# Designing a minibinder against RpfC

The target is the sensory/regulatory protein RpfC from Fuerstiella marisgermanici, and the sequence used may cover just one domain.

Target sequence: MGDSNKQVRLINRLRDKGPIRVLVADDEPVIRRIVCVFLKEIGYPTTEVETGLELIDAVANHNHDLILTNVEMPGINGLDAVARVRKQELLTGTRTPIIVMSSSYDRSLCMEAGADDFIRKPIVAERLFETIDRVLT

Starting binder, 69 residues: MLTLEEKIKLIEKTFKEFGEEYKEAIEQIKEEYKKNPDISFEELKEKIPAPEDEYSETFWLKTNIIMDE

The predicted pose of the binder on its target:
């Protein structure tokens, strides 16, 4: 937990990095909306997808600076999607920051799939911002 | 647009990620919403005590979003 001055400084630091284009993948519209509300606070535009296949397609066809993805999604799950994105990125020589969100998976499984960081649900604004700040070097 | 039953089910599903300390607030939200589906978010929030911890902002944001569905 930080004090209010720390959070204001964190938000200002993130705003100075932006606008960062964020791809948000989650099949639950309420959760996507919460994440997008928080990202709007720091001025980051979002693209939303609902499945792992849509995530892979969006990465293949458009540029994003950060990926936030849930694990539990229909079709291929988020960890399988992350692994496939990393394979595509090996061919292009790129590495997009990826943060995984989950209520049930542990951090080590997410990192093994290729994630750069992990956030356990429920999503809290300060924790989301701290994680994004850490991942955007 | 969700029906009342679908909103109640979404509340039960979505709030499972909150700890035991939120259990009573969740049950009271469901009961108040069943009694008065037209209750405003502000009135609901005033009626129902919930923990004031790091999850409180997300808890009430989720509640408000679900009520708008």
């Amino acid at each position: 937990m930080g004090d209010s001055n720390k959070q204001v400084r964190l938000i200002n630091r993130l705003r100075d990095k932006g606008p960062i284009r964020v791809l948000v993948a989650d099949d639950e519209p309420v959760i996507r909306r919460i994440v997008c509300v928080f990202l709007k606070e720091i001025g980051y535009p979002t693209t939303e997808v609902e499945t792992g296949l849509e995530l892979i397609d969006a990465v293949a066809n458009h540029n994003h600076d950060l990926i936030l993805t849930n694990v539990e999604m229909p079709g291929i799950n988020g960890l399988d999607a992350v692994a496939r994105v990393r394979k595509q990125e090996l061919l292009t020589g790129t590495r997009t920051p990826i943060i995984v969100m989950s209520s049930s998976y542990d951090r080590s499984l997410c990192m093994e799939a290729g994630a750069d960081d992990f956030i356990r649900k429920p999503i809290v604004a300060e924790r989301l911002f701290e994680t994004i700040d850490r991942v955007l070097t | 647009m969700l029906t009342l039953e679908e909103k109640i089910k979404l509340i039960e599903k979505t709030f499972k990620e909150f700890g035991e300390e939120y259990k009573e607030a969740i049950e009271q939200i469901k009961e108040e919403y069943k009694k008065n589906p037209d209750i405003s978010f502000e009135e609901l929030k005033e009626k129902i005590p919930a923990p004031e911890d790091e999850y409180s902002e997300t808890f009430w944001l989720k509640t408000n979003i679900i009520m708008d569905e």

The site combines a target helix bearing Val30, Arg33, Ile34, Val37 and Phe38 with a loop bearing Pro122, Ile123 and Val124. The binder meets it mainly through its fourth helix. Each trial alters the best design so far, called the incumbent, and is compared with it. All structures and outcomes here are computed predictions, untested by experiment.

1. What does I65R do where binder Ile65 rests against target Val30, Arg33 and Ile34? Result: The variant is predicted to bind far worse, and the starting design stays. No reliable complex emerges, plausibly because arginine brings a positive charge to nonpolar side chains and to target Arg33.

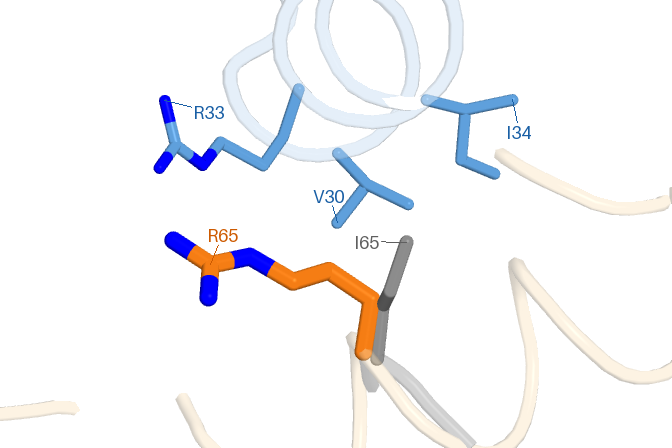
I65R beside target Val30, Arg33 and Ile34, with the old side chain gray, the new one orange and target residues blue. These views use one predicted model apiece and draw its polar contacts as dashes; the text follows the consensus of the predictions, so the two can differ.

2. Binder Glu17, in the first helix, touches target Pro122. What follows from E17Q? Result: Predicted binding is worse, so the substitution is dropped. Glutamine removes the charge while keeping the size, but the binder's placement is too uncertain for contacts to explain the loss.

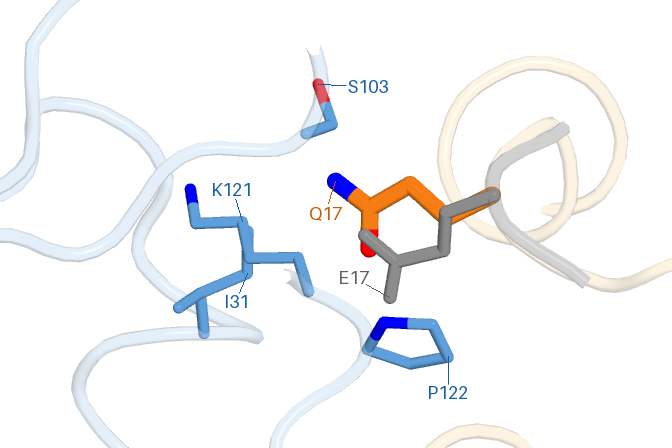
E17Q with target Ile31, Ser103, Lys121 and Pro122.

3. How does F18Y fare in the binder loop where Phe18 lies against target Pro122? Result: It is predicted to bind far worse and is set aside. The binder cannot be placed confidently; perhaps the added hydroxyl is costly to bury there.

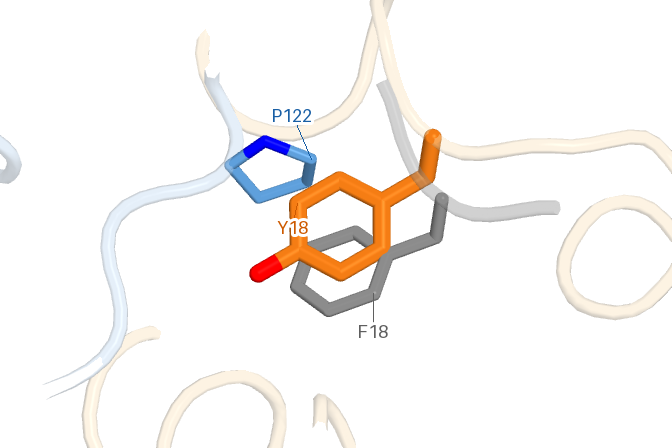
F18Y beside target Pro122.

4. Binder Leu61 sits among target Ile34, Val37 and Phe38. What happens with L61F? Result: The incumbent stays, as the variant is predicted to bind worse. There is no dependable pose to inspect, though a rigid ring may fit this patch less well than leucine.

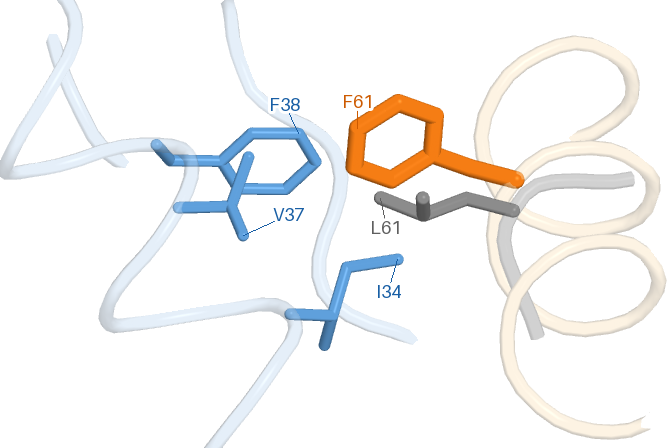
L61F with target Ile34, Val37 and Phe38.

5. Binder Ile8 and Thr14 make no steady contact, Glu17 touches target Pro122, and binder Lys62 meets target Val30 and Ile34. What comes of I8L+T14H+E17Q+K62Y? Result: This design is predicted to bind better and becomes the incumbent. Binder His14 reaches target Glu28, Val30 and Ile31, while Tyr62 covers target Ile31 and Ile34. Binder Gln17 keeps the proline contact, Leu8 makes no steady one, and Asp68 gains a salt bridge to target Arg33. The two new rings probably bury more nonpolar surface, but neither is tested alone. E17Q, unfavorable by itself, is carried along.

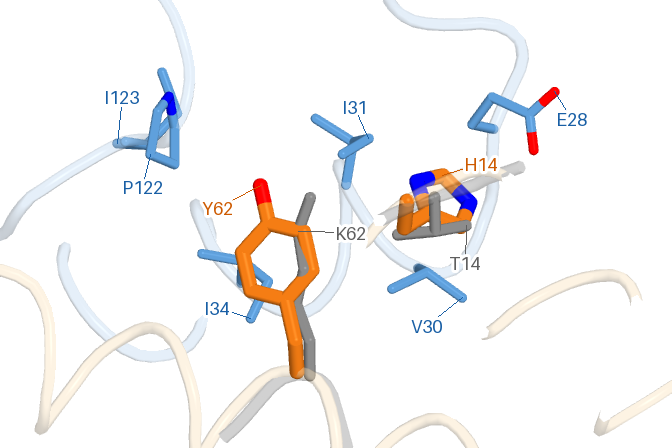
K62Y and T14H with target Glu28, Val30, Ile31, Ile34, Pro122 and Ile123.

6. What does T58S change, given that binder Thr58 hydrogen-bonds to the backbone of target Ile123? Result: Better binding is predicted, and Ser58 joins the incumbent. It keeps the bond and touches target Val124, while binder Tyr62 gains its own hydrogen bond to the same Ile123 backbone. Losing a methyl group may let the helix settle closer to the loop.

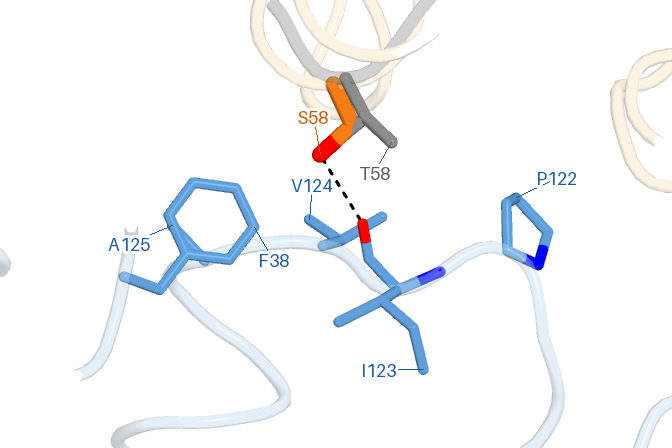
T58S with target Phe38 and Pro122 through Ala125.

7. Binder Glu57 lies near the like-charged target Glu41, and binder Tyr62 touches target Ile31, Ile34 and Pro122 besides bonding to Ile123. What about E57A+Y62L? Result: The pair is predicted to bind far worse and is discarded. No trustworthy pose remains. Losing tyrosine's ring and hydroxyl likely outweighs any relief of charge repulsion, although the effects are not separated.

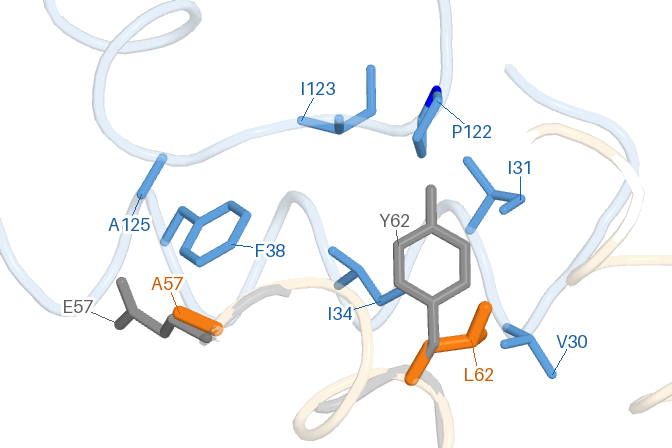
Y62L and E57A with target residues including Ile31, Ile34, Pro122 and Ile123.

8. Binder Gln17 contacts target Lys121 and Pro122, and the binder's terminal Glu69 forms a salt bridge with target Arg33. How does Q17W+E69D compare? Result: It is predicted to bind worse, leaving the incumbent in place. Asp69 preserves the bridge, while Trp17 touches target Ser103 and Lys121 but leaves Pro122. That shift may contribute, as may the shorter reach of aspartate.

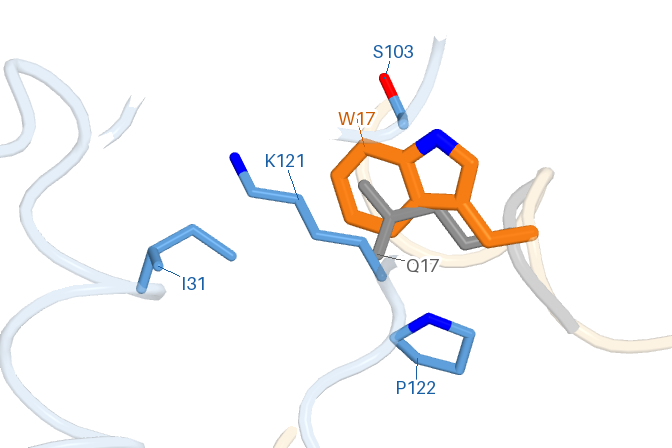
Q17W with target Ile31, Ser103, Lys121 and Pro122.

9. What happens when I65M replaces the isoleucine lying on target Val30, Arg33 and Ile34? Result: Predicted binding is far worse, so Ile65 stays. Methionine trades target Val30 for Val37; binder Lys13 also loses its packing against target Glu28, and binder His14 against target Val30. The longer side chain may disturb how both binder helices sit.

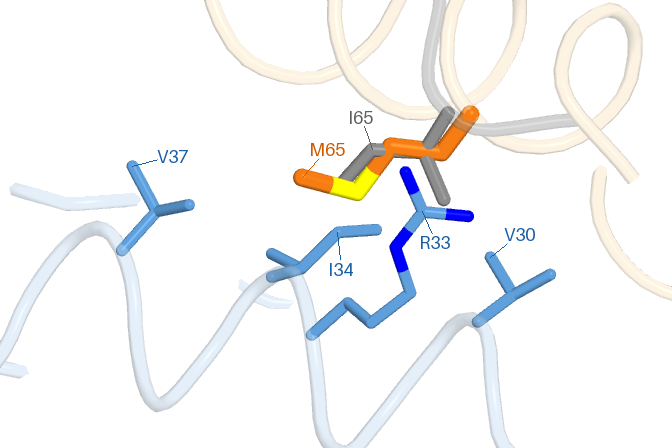
I65M with target Val30, Arg33, Ile34 and Val37.

10. Binder Gln17 touches target Lys121 and Pro122, binder Leu61 and Ile65 share target Ile34 and cover its neighbors, and binder Glu46 has no steady partner. What does Q17F+E46K+L61F+I65V yield? Result: The combination is predicted to bind far worse and is not kept. Phe17 adds target Ser103, Lys46 remains free, Phe61 keeps leucine's partners, and Val65 loses target Ile34. Binder Tyr55 also leaves target Pro122. The added rings may shift the binder, but no single substitution can be blamed.

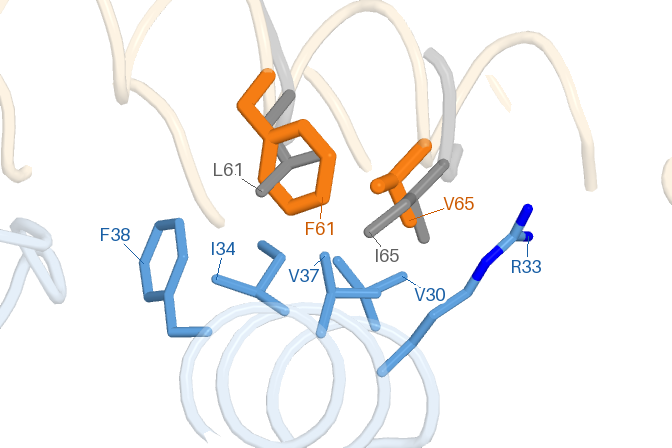
L61F and I65V with target Val30, Arg33, Ile34, Val37 and Phe38.

11. Binder Tyr33 makes no lasting contact, whereas Ile65 meets target Val30, Arg33 and Ile34. How does Y33M+I65V fare? Result: It is predicted to bind better, and both substitutions enter the incumbent. Val65 retains those partners, Met33 stays off the interface, and binder Glu69 now touches target Val30. A compact branched side chain may seat the helix more comfortably, though an indirect effect of Met33 is possible.

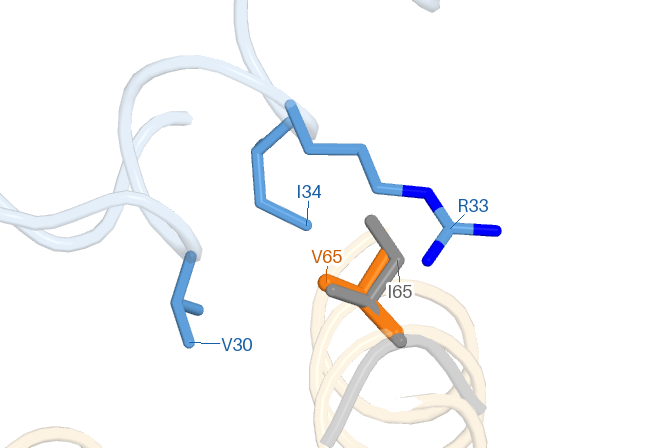
I65V with target Val30, Arg33 and Ile34.

12. Binder Phe18 and Glu69 touch target Pro122 and Val30 respectively, Glu54 grazes target Met1 and Val124, and binder Glu57 lies near target Glu41. What follows from F18Y+E54V+E57D+E69L? Result: Far worse binding is predicted, and the incumbent holds. Tyr18 keeps the proline contact and binder Tyr62 gains target Val30, but Asp57 has no steady partner, and Val54 and Leu69 only brush the target. F18Y is a suspect given trial 3, and exposed nonpolar side chains may add to the cost.

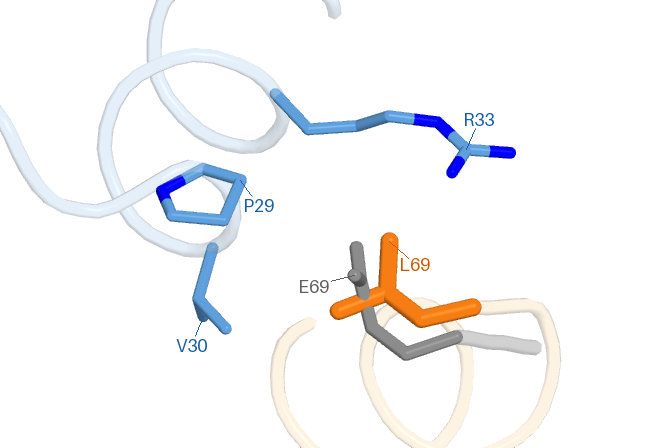
E69L with target Pro29, Val30 and Arg33.

13. Binder Lys13 forms a salt bridge with target Glu28, and binder Glu54 skims the site's edge. Binder Val65 and Ile66 share target Val30, with the former also meeting target Arg33 and Ile34. What about K13M+E54V+V65I+I66Q? Result: The set is predicted to bind far worse and is dropped. Its placement is uncertain, but removing a salt bridge and putting a polar amide against valine are plausible costs.

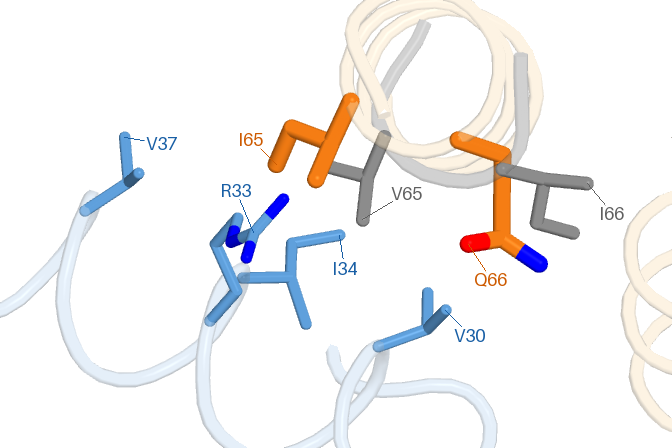
V65I and I66Q with target Val30, Arg33, Ile34 and Val37.

14. What does K47R do in the binder's third helix, where Lys47 has no steady target contact? Result: Predicted binding is about the same, and the incumbent is retained. Arg47 keeps the charge and also stays clear of the target. Binder Glu69 loses its contact with target Val30, suggesting that this contact matters little.

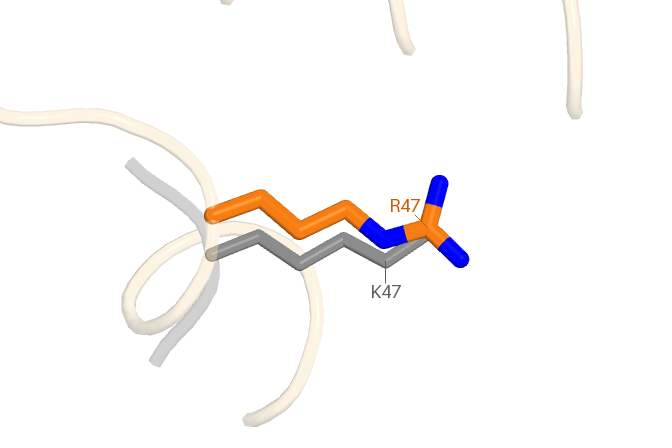
K47R, with no target residue near enough to be drawn.

15. Binder Phe18 touches target Pro122, and binder Tyr62 spans the target's helix and loop. Binder Ile66 and Asp68 meet target Val30 and Arg33 respectively. What comes of F18D+Y62E+I66R+D68V? Result: This variant is predicted to bind far worse and is discarded. Asp18 and Val68 lack steady contacts, Glu62 keeps only target Ile34, and binder Lys13 and His14 let go of target Glu28. Binder Arg66 and Glu54 gain salt bridges to target Glu28 and Arg127 respectively, and binder Phe15 reaches target Pro122. These gains apparently cannot replace the lost contacts, including those of two aromatic rings.

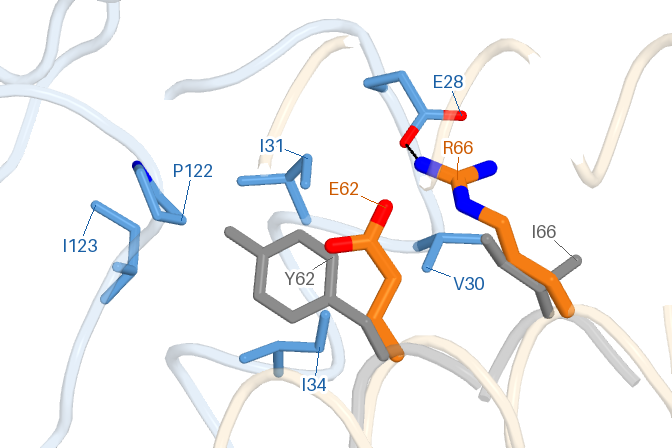
Y62E and I66R with target Glu28, Val30, Ile31, Ile34, Pro122 and Ile123.

16. Binder Leu44 has no steady partner, while Tyr55 lies on target Pro122 and Val124 and hydrogen-bonds to target Arg127. How does L44V+Y55I compare? Result: Predicted binding is essentially unchanged, so the incumbent stays. Val44 remains off the interface and Ile55 merely grazes target Val124. The tyrosine's contacts seem dispensable, unless Val44 compensates indirectly.

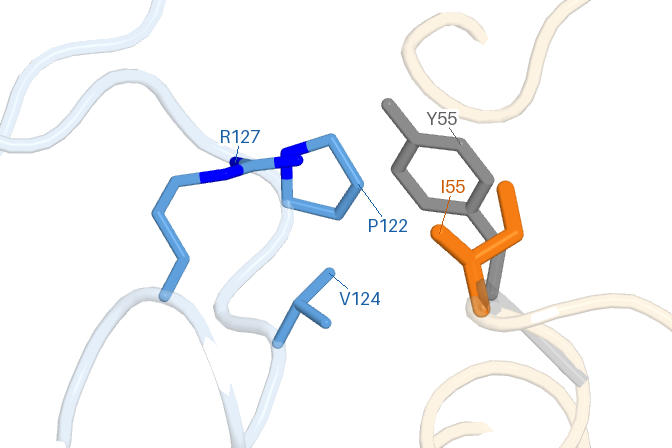
Y55I with target Pro122, Val124 and Arg127.

17. What does L61R do to the leucine nestled against target Ile34, Val37 and Phe38? Result: The design is predicted to bind far worse, and Leu61 is kept. Arginine forms a salt bridge with target Glu41 but loses target Ile34, and binder Glu69 leaves target Val30. The bridge probably cannot repay the cost of bringing charge onto a hydrophobic patch.

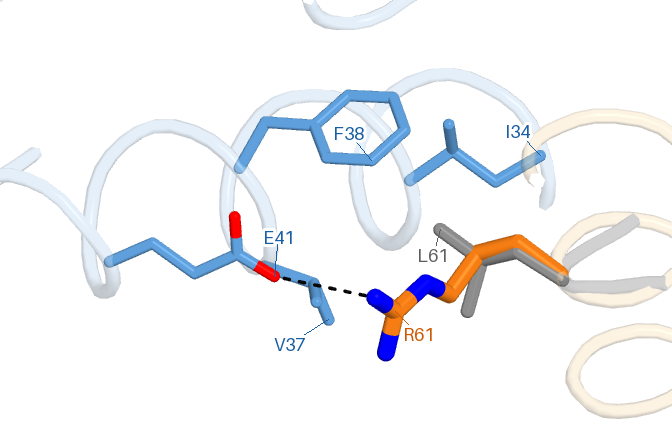
L61R with target Ile34, Val37, Phe38 and Glu41.

18. Binder Glu54 lightly brushes target Met1 and Val124, and binder Val65 meets target Val30, Arg33 and Ile34. What happens with E54R+V65L? Result: Worse binding is predicted, and neither substitution is adopted. Arg54 sits near the like-charged target Arg127. Binder Leu65, His14 and Glu69 all lose target Val30, and binder Lys13 no longer rests against target Glu28. The resemblance to trial 9 suggests a poor fit at position 65, though repulsion may also contribute.

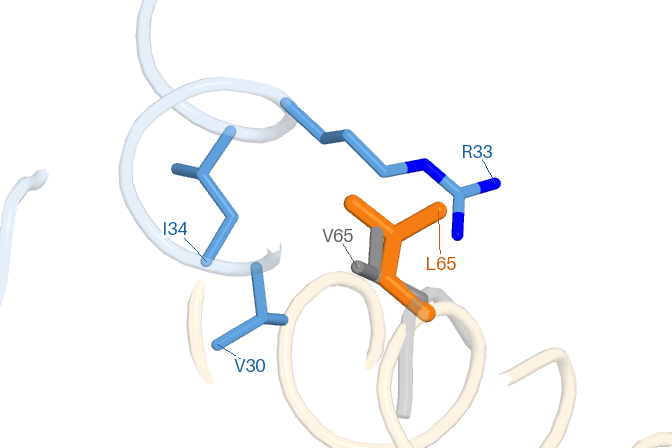
V65L with target Val30, Arg33 and Ile34.

The best design overall is the incumbent from trial 11, carrying I8L+T14H+E17Q+Y33M+T58S+K62Y+I65V. It is predicted to bind far better than the start, with a confidently modelled interface.

Final sequence: MLTLEEKLKLIEKHFKQFGEEYKEAIEQIKEEMKKNPDISFEELKEKIPAPEDEYSESFWLYTNVIMDE

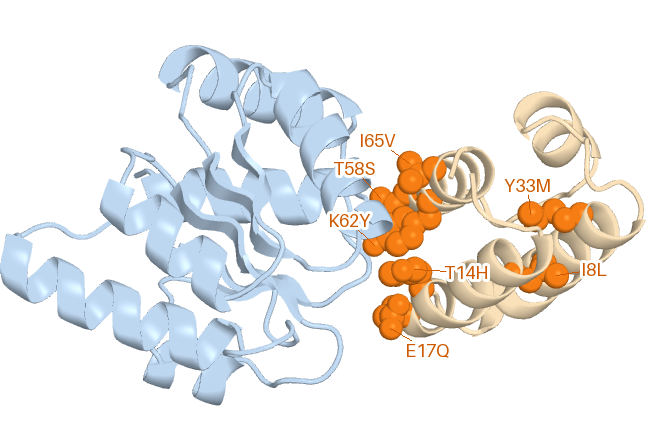
The whole final complex, with the target pale blue, the binder pale orange and side chains that differ from the start as orange spheres.

What does this target want from a binder? The predictions favor closely fitted nonpolar side chains along the target helix: binder Leu61 against target Ile34, Val37 and Phe38, and a compact, beta-branched residue such as Val65, alongside Ile66, against target Val30. At the target loop they favor binder Phe18 on target Pro122, with a small Ser58 and an aromatic Tyr62 hydrogen-bonding to the backbone of target Ile123.

Around this core, the favored design has His14 on target Val30 and Ile31, and salt bridges from binder Lys13 and Asp68 to target Glu28 and Arg33. Support for these residues, as for Tyr62, Val65 and Ile66, comes only from combined substitutions. Binder positions 47 and 55 appear more tolerant.

The predictions argue against arginine or phenylalanine at binder position 61, longer side chains at 65, tyrosine at 18, and combinations that remove Tyr62. In these trials, a new salt bridge does not make up for lost hydrophobic packing.